# Nanobody swaps against a cupin domain-containing protein

The nanobody covered a surface of its target, a cupin domain-containing protein from Alphaproteobacteria, formed by the C-terminal tail and the loops and strands beside it. Every structure and binding outcome here was computed, with nothing measured in an experiment.

Target sequence: MTMADEGGGSSTTVLLKATSSWNDLKYTSYPAGQPELTTVRMTIPANSKLNWHKHLMPNTAYIVSGELTIEERDTGRKATYHAGQSLAESVDNVHRGATGKEPVVVIVTYAGVQGQPLSVPVHD

Starting nanobody: EVQLVESGGRLVRTGGSLRLSCAASGFTVSKAFMGWFRQAPGKEREVVAAIQPGGGYKWHADSVKGRFTISRDNAKNTVYLQMNSLKPEDTAVYYCAATRTDIWEPGDPFYWGQGTQVTVSS

In silico complex, binder last:
């Protein structure tokens, strides 16, 4: 508990603080090279499954609206996130997102390197 | 219709060089995120190089950095992978890949070539 007041009504809530992804894969280091942060707003239609893919850099997602389920390909492990929640996504690990009856809007921030692909498709 | 046709894969000795080509049709390579992937037997397909649309900023995976160079010839609508200082671990089928959008995100369709075999002998 802090004694410092935030005067005038400001407040802070931690949504995510993680050294491992949602599926317990530890982050090692940020990629080497010229840092390039990228934030995207992604709208995923209802009743959809995105393609299997992986990322080469740490990234976080914040669910703006709807319900997003993340699935790890190799284990079948799943986790479901609702509006107002954040998640830490895995690096170099194949996963996908899926939606139910409602569309999803999600904000994703990637801590990458200039020129690096934000996601890498996986061909099976 | 989108097509990607790789060529140039062959058998080379360790330390040798090879240039792969990817001729594209059905879209403009300078407006697409283009990449080279490889898949060795029993391994997952991995990205080794990418080139962004527009200004053409290049990225190379650590395993090939300094040895491989992606490039693009807009007049020929073709992407290249120059491979130098080849090692036996570079043996793989090499695939050209593209997305037609100006970003590379999980919801976008990816297009793949049929691949070209590179074999590096001791």
């Amino acid at each position: 508990m802090t004694m410092a007041d935030e005067g005038g009504g400001s407040s802070t809530t931690v949504l995510l603080k993680a050294t491992s992804s949602w599926n317990d894969l530890k982050y090692t280091s940020y990629p080497a090279g010229q840092p390039e942060l990228t934030t995207v707003r992604m709208t995923i239609p209802a009743n959809s499954k995105l393609n299997w893919h992986k990322h080469l850099m740490p990234n976080t997602a914040y669910i703006v609206s709807g319900e997003l389920t993340i699935e790890e390909r190799d284990t079948g492990r799943k986790a479901t996130y609702h509006a107002g929640q954040s998640l830490a996504e895995s690096v170099d690990n194949v996963h996908r997102g899926a939606t139910g009856k409602e569309p999803v809007v999600v904000i994703v921030t990637y801590a990458g390197v200039q020129g690096q692909p934000l996601s890498v498709p996986v061909h099976d | 219709e989108v097509q990607l046709v790789e060529s140039g894969g062959r058998l080379v000795r360790t330390g040798g060089s090879l240039r792969l080509s990817c001729a594209a049709s059905g879209f403009t390579v300078s407006k697409a995120f283009m990449g080279w992937f490889r898949q060795a037997p029993g391994k997952e397909r991995e990205v080794v190089a990418a080139i962004q649309p527009g200004g053409g900023y290049k990225w190379h995976a650590d395993s090939v950095k300094g040895r491989f160079t992606i490039s693009r010839d807009n007049a020929k609508n073709t992407v290249y992978l120059q491979m130098n200082s080849l090692k036996p671990e570079d043996t793989a089928v090499y695939y050209c890949a593209a997305t037609r959008t100006d970003i590379w995100e999980p919801g976008d369709p990816f297009y793949w070539g049929q691949g070209t075999q590179v074999t590096v002998s001791s």

Numbering runs sequentially along each chain, not by an antibody scheme, and all swaps were in the binder. At the start, the binder's CDR2 lay against target Q114 to P117, while CDR3 reached target M42, H53 and the tail. Framework residues F37, R45, V47 and W112 covered target V120, P121 and H123, and framework E44 formed a salt bridge with target R73.

## Y57R + W59I + G107D

Binder Y57 rested on target Q114 and G115, W59 spanned target L56 and G115 to P117, and G107 grazed target L50. Predicted affinity decreased sharply. The variant could not be placed reliably on the target, perhaps because CDR2 had lost the broad aromatic faces that lay against the tail.

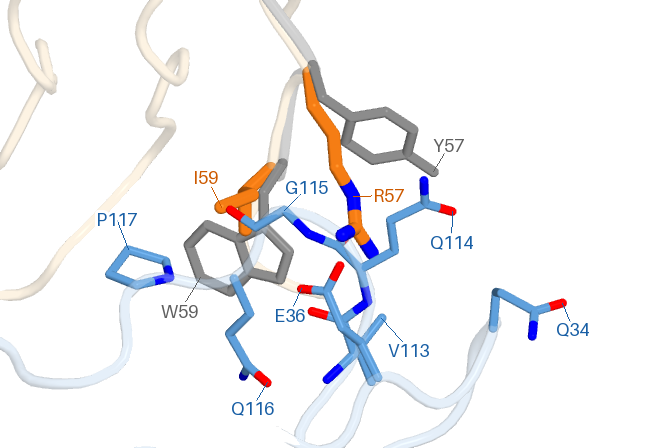
W59I and Y57R overlaid on the earlier pose near target Q114 to P117, with old side chains gray, new ones orange and target residues blue. Only one of the repeated predictions is pictured each time, with dashes for its possible hydrogen bonds; some don't hold up in repeat predictions, and the text doesn't count them.

## W59Q + P106H

Binder W59 covered target L56 and G115 to P117, while P106 sat against target M42, H53 and S119. This variant was expected to be a much weaker binder. Its position on the target was uncertain. Both swaps made largely nonpolar contact residues more polar, and either could have been responsible.

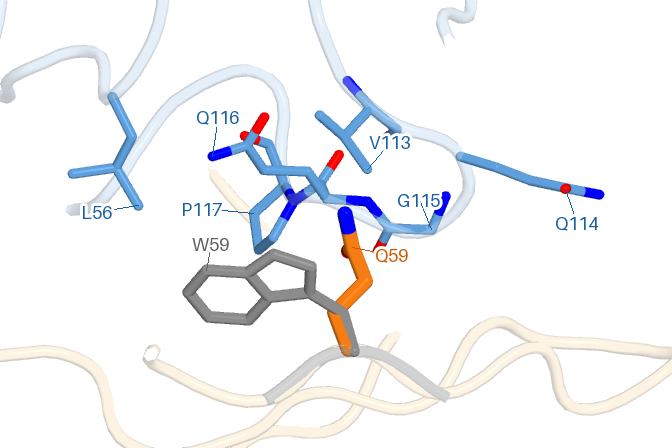
W59Q overlaid on the earlier pose beside target L56 and G115 to P117.

## Y57S + I103N

Binder Y57 lay on target Q114 and G115, whereas I103 had no lasting contact. The pair was predicted to boost binding greatly and became the best design so far.

Binder S57 only brushed the target, but N103 settled against target L118 and hydrogen-bonded to its backbone. Binder Q52 also gained a hydrogen bond to the target G115 backbone. An amide probably suited the tail's exposed peptide groups, although the smaller residue at 57 may have helped too.

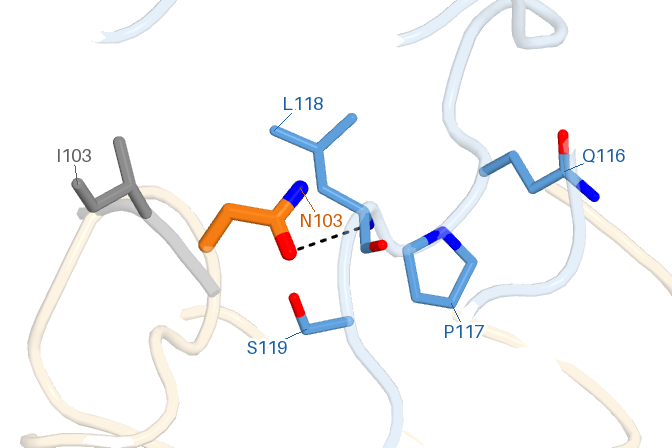
I103N beside target Q116 to S119.

## Q52Y + S57D + D108G

Binder Q52 hydrogen-bonded to the target G115 backbone, S57 skimmed target Q114 and G115, and D108 grazed target N51. A large decrease in predicted affinity followed. Binder Y52 and G108 made hydrogen bonds, but D57 had no stable contact, A50 left target P117, and W104 left target H53 and V120. The lost packing may have outweighed the polar gains.

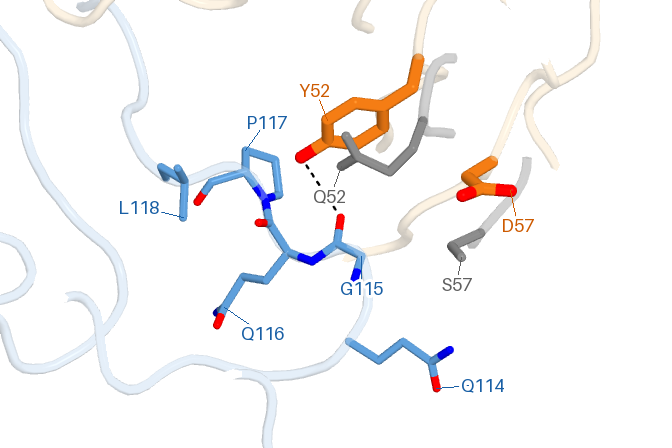
Q52Y and S57D near target Q114 to L118.

## Q52S + N103P + F110L

Binder Q52 and N103 hydrogen-bonded to the target backbone at G115 and L118, and F110 leaned on target P121. These swaps were predicted to diminish binding severely. Binder P103 and L110 kept their neighbours, but both backbone bonds disappeared. That was a plausible cause, since proline cannot donate a hydrogen bond and serine has less reach than glutamine.

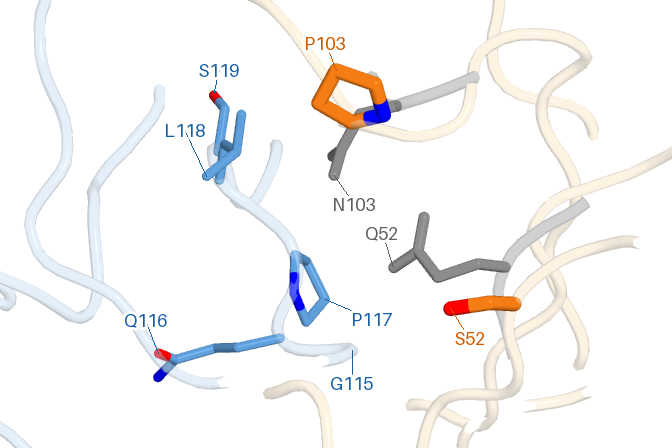
N103P and Q52S along target G115 to S119.

## N103Y + E105L + F110M

Binder N103 bonded to the target L118 backbone, E105 loosely bordered target V40, M42, Y110, L118 and S119, and F110 met target P121. The variant was expected to be a weaker binder. Binder L105 packed against target Y110 and L118, and M110 stayed on target P121, but Y103 lacked the backbone bond. Losing it may have cost more than leucine added.

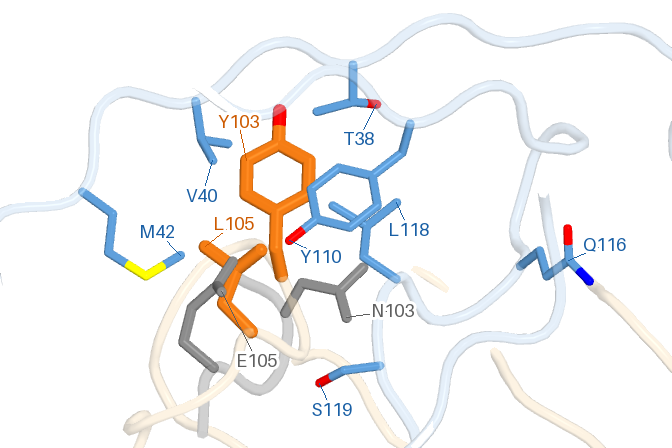
E105L and N103Y near target V40, Y110 and L118.

## K58T + W104F + E105Y

Binder K58 grazed target Q114, W104 contacted target H53 and S119 to P121, and E105 skirted the patch around target V40. Predicted affinity increased, and these swaps joined Y57S + I103N in the best design so far.

Binder Y105 lay against target V40, Y110 and L118, a largely nonpolar patch that likely suited a ring better than a carboxylate. Binder F104 paired its backbone with that of target S119, N103 added a bond to the target Q116 backbone, and T58 made no lasting contact. The credit could not be divided among the swaps.

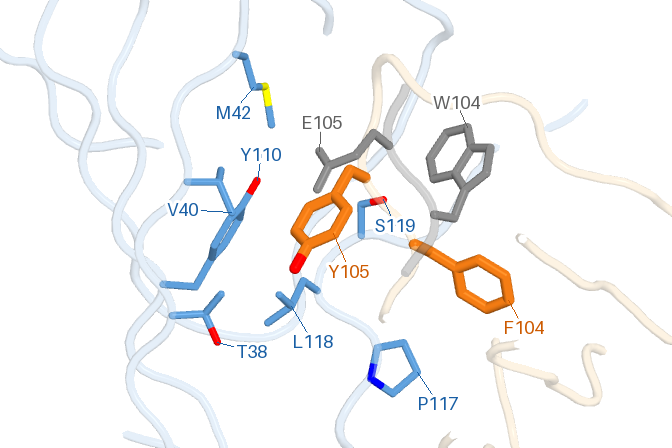
W104F and E105Y beside target V40, Y110, L118 and S119.

## Q52R + N103T + F104W + Y105F

Binder Q52 touched target G115, N103 and F104 hydrogen-bonded along the tail, and Y105 covered target V40, Y110 and L118. The combination was predicted to diminish binding. Binder R52 formed a salt bridge with target E36, W104 met target P117, and F105 kept target Y110 and L118. However, T103 lost contact, and the missing hydrogen bonds from 103 and 104 probably mattered more.

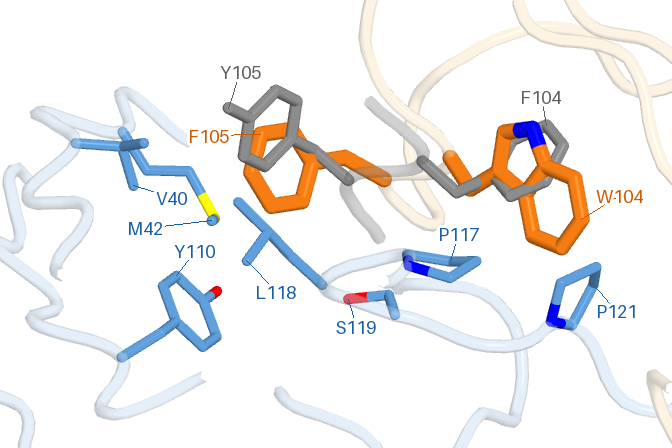
Y105F and F104W near target Y110 and P117 to S119.

## A50F + F104A + Y105E + F110D

Binder A50 sat on target P117, F104 bonded to target S119, Y105 covered the nonpolar patch, and F110 touched target P121. Predicted affinity decreased steeply. No dependable binding arrangement emerged. Crowding at 50 or a charge at 105 could have contributed, but there were no contacts to judge by.

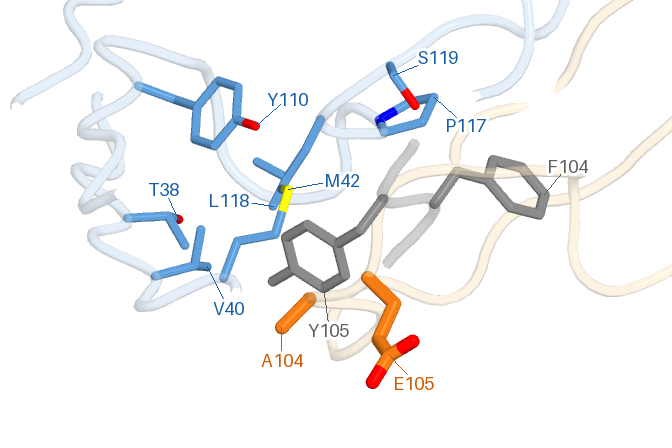
Y105E and F104A with target V40, Y110, L118 and S119.

## W59S + Y105N + G107L

Binder W59 lay across target L56 and G115 to P117, Y105 occupied the nonpolar patch, and G107 brushed target L50. The result was expected to be a far weaker binder. As with the earlier W59 swaps, the nanobody found no reliable placement, possibly because small polar residues could not replace the aromatic surfaces.

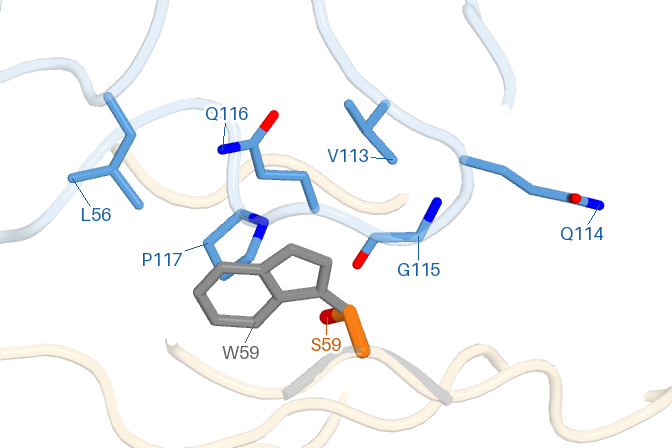
W59S overlaid on the earlier pose beside target L56 and G115 to P117.

## S57F + N103S + F104L + G107Y

Binder S57 and G107 lightly touched target Q114 and L50, respectively, while N103 bonded to target Q116 and L118 and F104 to target S119. Together the swaps were predicted to diminish binding greatly.

Binder F57, L104 and Y107 all added packing. Yet S103 kept only the bond to target L118, and binder Y105 left target Y110. The added bulk may have displaced more useful contacts.

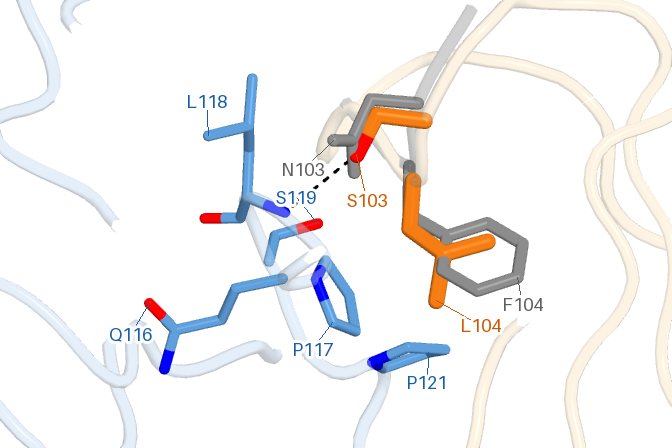
N103S and F104L along target Q116 to S119.

## N103S + P106M + F110H

Binder N103 held the target backbone at Q116 and L118, P106 rested on target H53 and S119, and F110 met target P121. Predicted affinity decreased by a wide margin. Binder M106 reached target M42, L50 and H53, and H110 stayed on target P121. Binder S103 lost the bond to target Q116 and Y105 left target Y110, suggesting that CDR3 fitted less well without its asparagine and rigid proline.

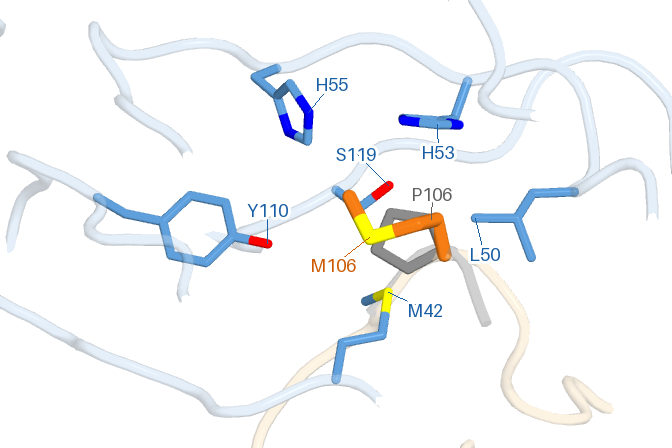
P106M among target M42, L50 and H53.

## Y105E + F110Y

Binder Y105 covered target V40, Y110 and L118, and binder F110 lay on target P121. A much weaker binder was expected from this pair. The new tyrosine still met target P121, but E105 only skimmed the patch, and binder N103 lost its bond to target Q116. Trading a ring for a charge beside nonpolar residues was the likelier cause.

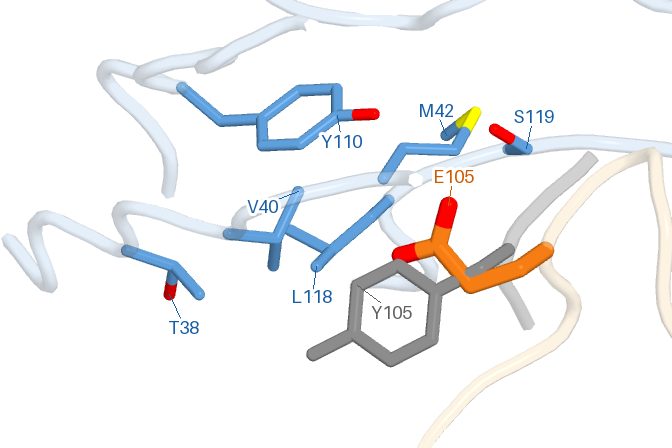
Y105E facing target V40, Y110 and L118.

## F33V + A50I

Binder F33, in CDR1, and A50, in CDR2, both pressed on target P117. The swaps were predicted to diminish binding sharply. Binder I50 kept that contact, but V33 lost it, Q52 left target G115, and Y105 left target Y110. A large ring and a small methyl group may have cradled the proline better than branched side chains did.

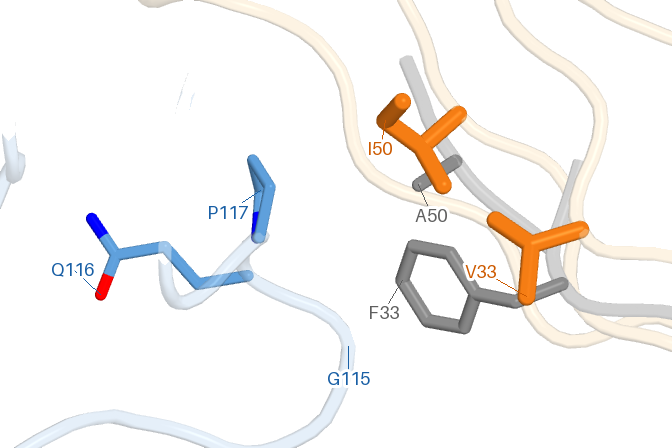
A50I and F33V around target G115 to P117.

## Q52R + T101S + Y105F

Binder Q52 touched target G115, T101 had no persistent contact, and Y105 lay on the nonpolar patch. Predicted affinity was essentially unchanged, and the swaps were not kept. Binder R52 formed a salt bridge with target E36, S101 stayed clear, and F105 covered the same patch. This suggested that the ring at 105 mattered more than its hydroxyl.

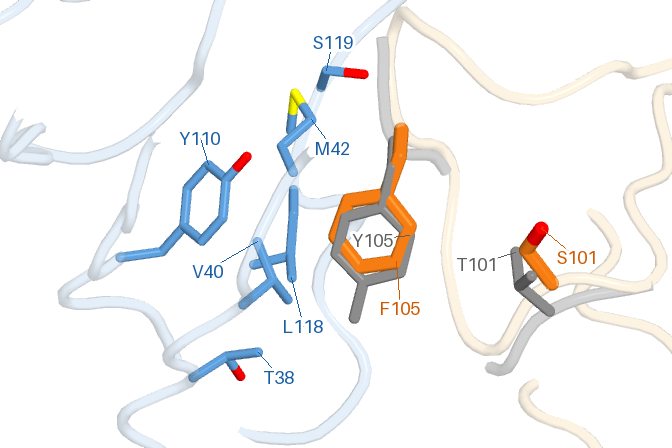
Y105F and T101S with target V40, Y110 and L118.

## V29I + P53G + S57A + F110D

Binder V29 and P53 had no stable contacts, S57 grazed target Q114, and F110 rested on target P121. Predicted affinity increased, making this the best design so far.

Binder A57 packed against target Q114, D110 only brushed target P121, and I29 and G53 stayed off the target. Binder F33 gained target G115, and Q52 hydrogen-bonded to target E36. Glycine may have let CDR2 settle differently, but no swap was tested alone.

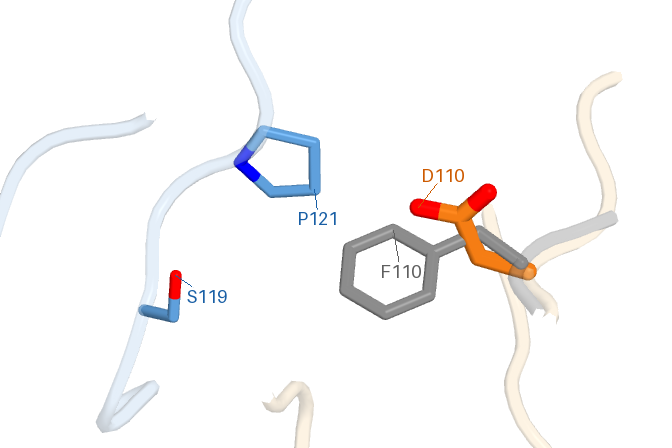
F110D near target S119 and P121.

## The final design

The best design overall carried V29I + P53G + Y57A + K58T + I103N + W104F + E105Y + F110D and was expected to be a much stronger binder than the start.

Final sequence: EVQLVESGGRLVRTGGSLRLSCAASGFTISKAFMGWFRQAPGKEREVVAAIQGGGGATWHADSVKGRFTISRDNAKNTVYLQMNSLKPEDTAVYYCAATRTDNFYPGDPDYWGQGTQVTVSS

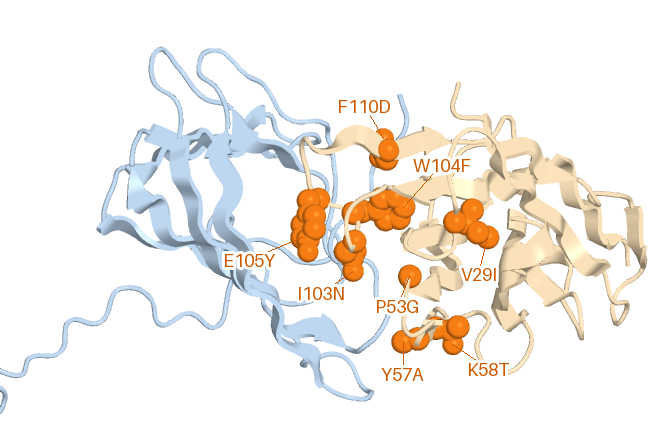
The final complex, with the target pale blue, the binder pale orange and side chains that differ from the start as orange spheres.

## What the target wants from a binder

The predictions favored enclosing the target's tail while hydrogen-bonding to its backbone, though grouped swaps leave each position's role an inference. Around target P117, they favored binder W59, an aromatic F33 and a small A50. In CDR3, they favored asparagine at 103 for the backbone of target Q116 and L118, backbone pairing from 104 to target S119, an aromatic ring at 105 for target V40, Y110 and L118, and proline at 106 beside target H53. Binder 57 did well when small, and binder 110 did not need a ring. The framework contacts with target R73, V120, P121 and H123 persisted but were never tested by swaps.

The predictions disfavored variants that replaced binder W59, N103 or P106, enlarged A50, or put a charged or small polar residue in place of Y105. Extra packing or a new salt bridge did not make up for losing these contacts.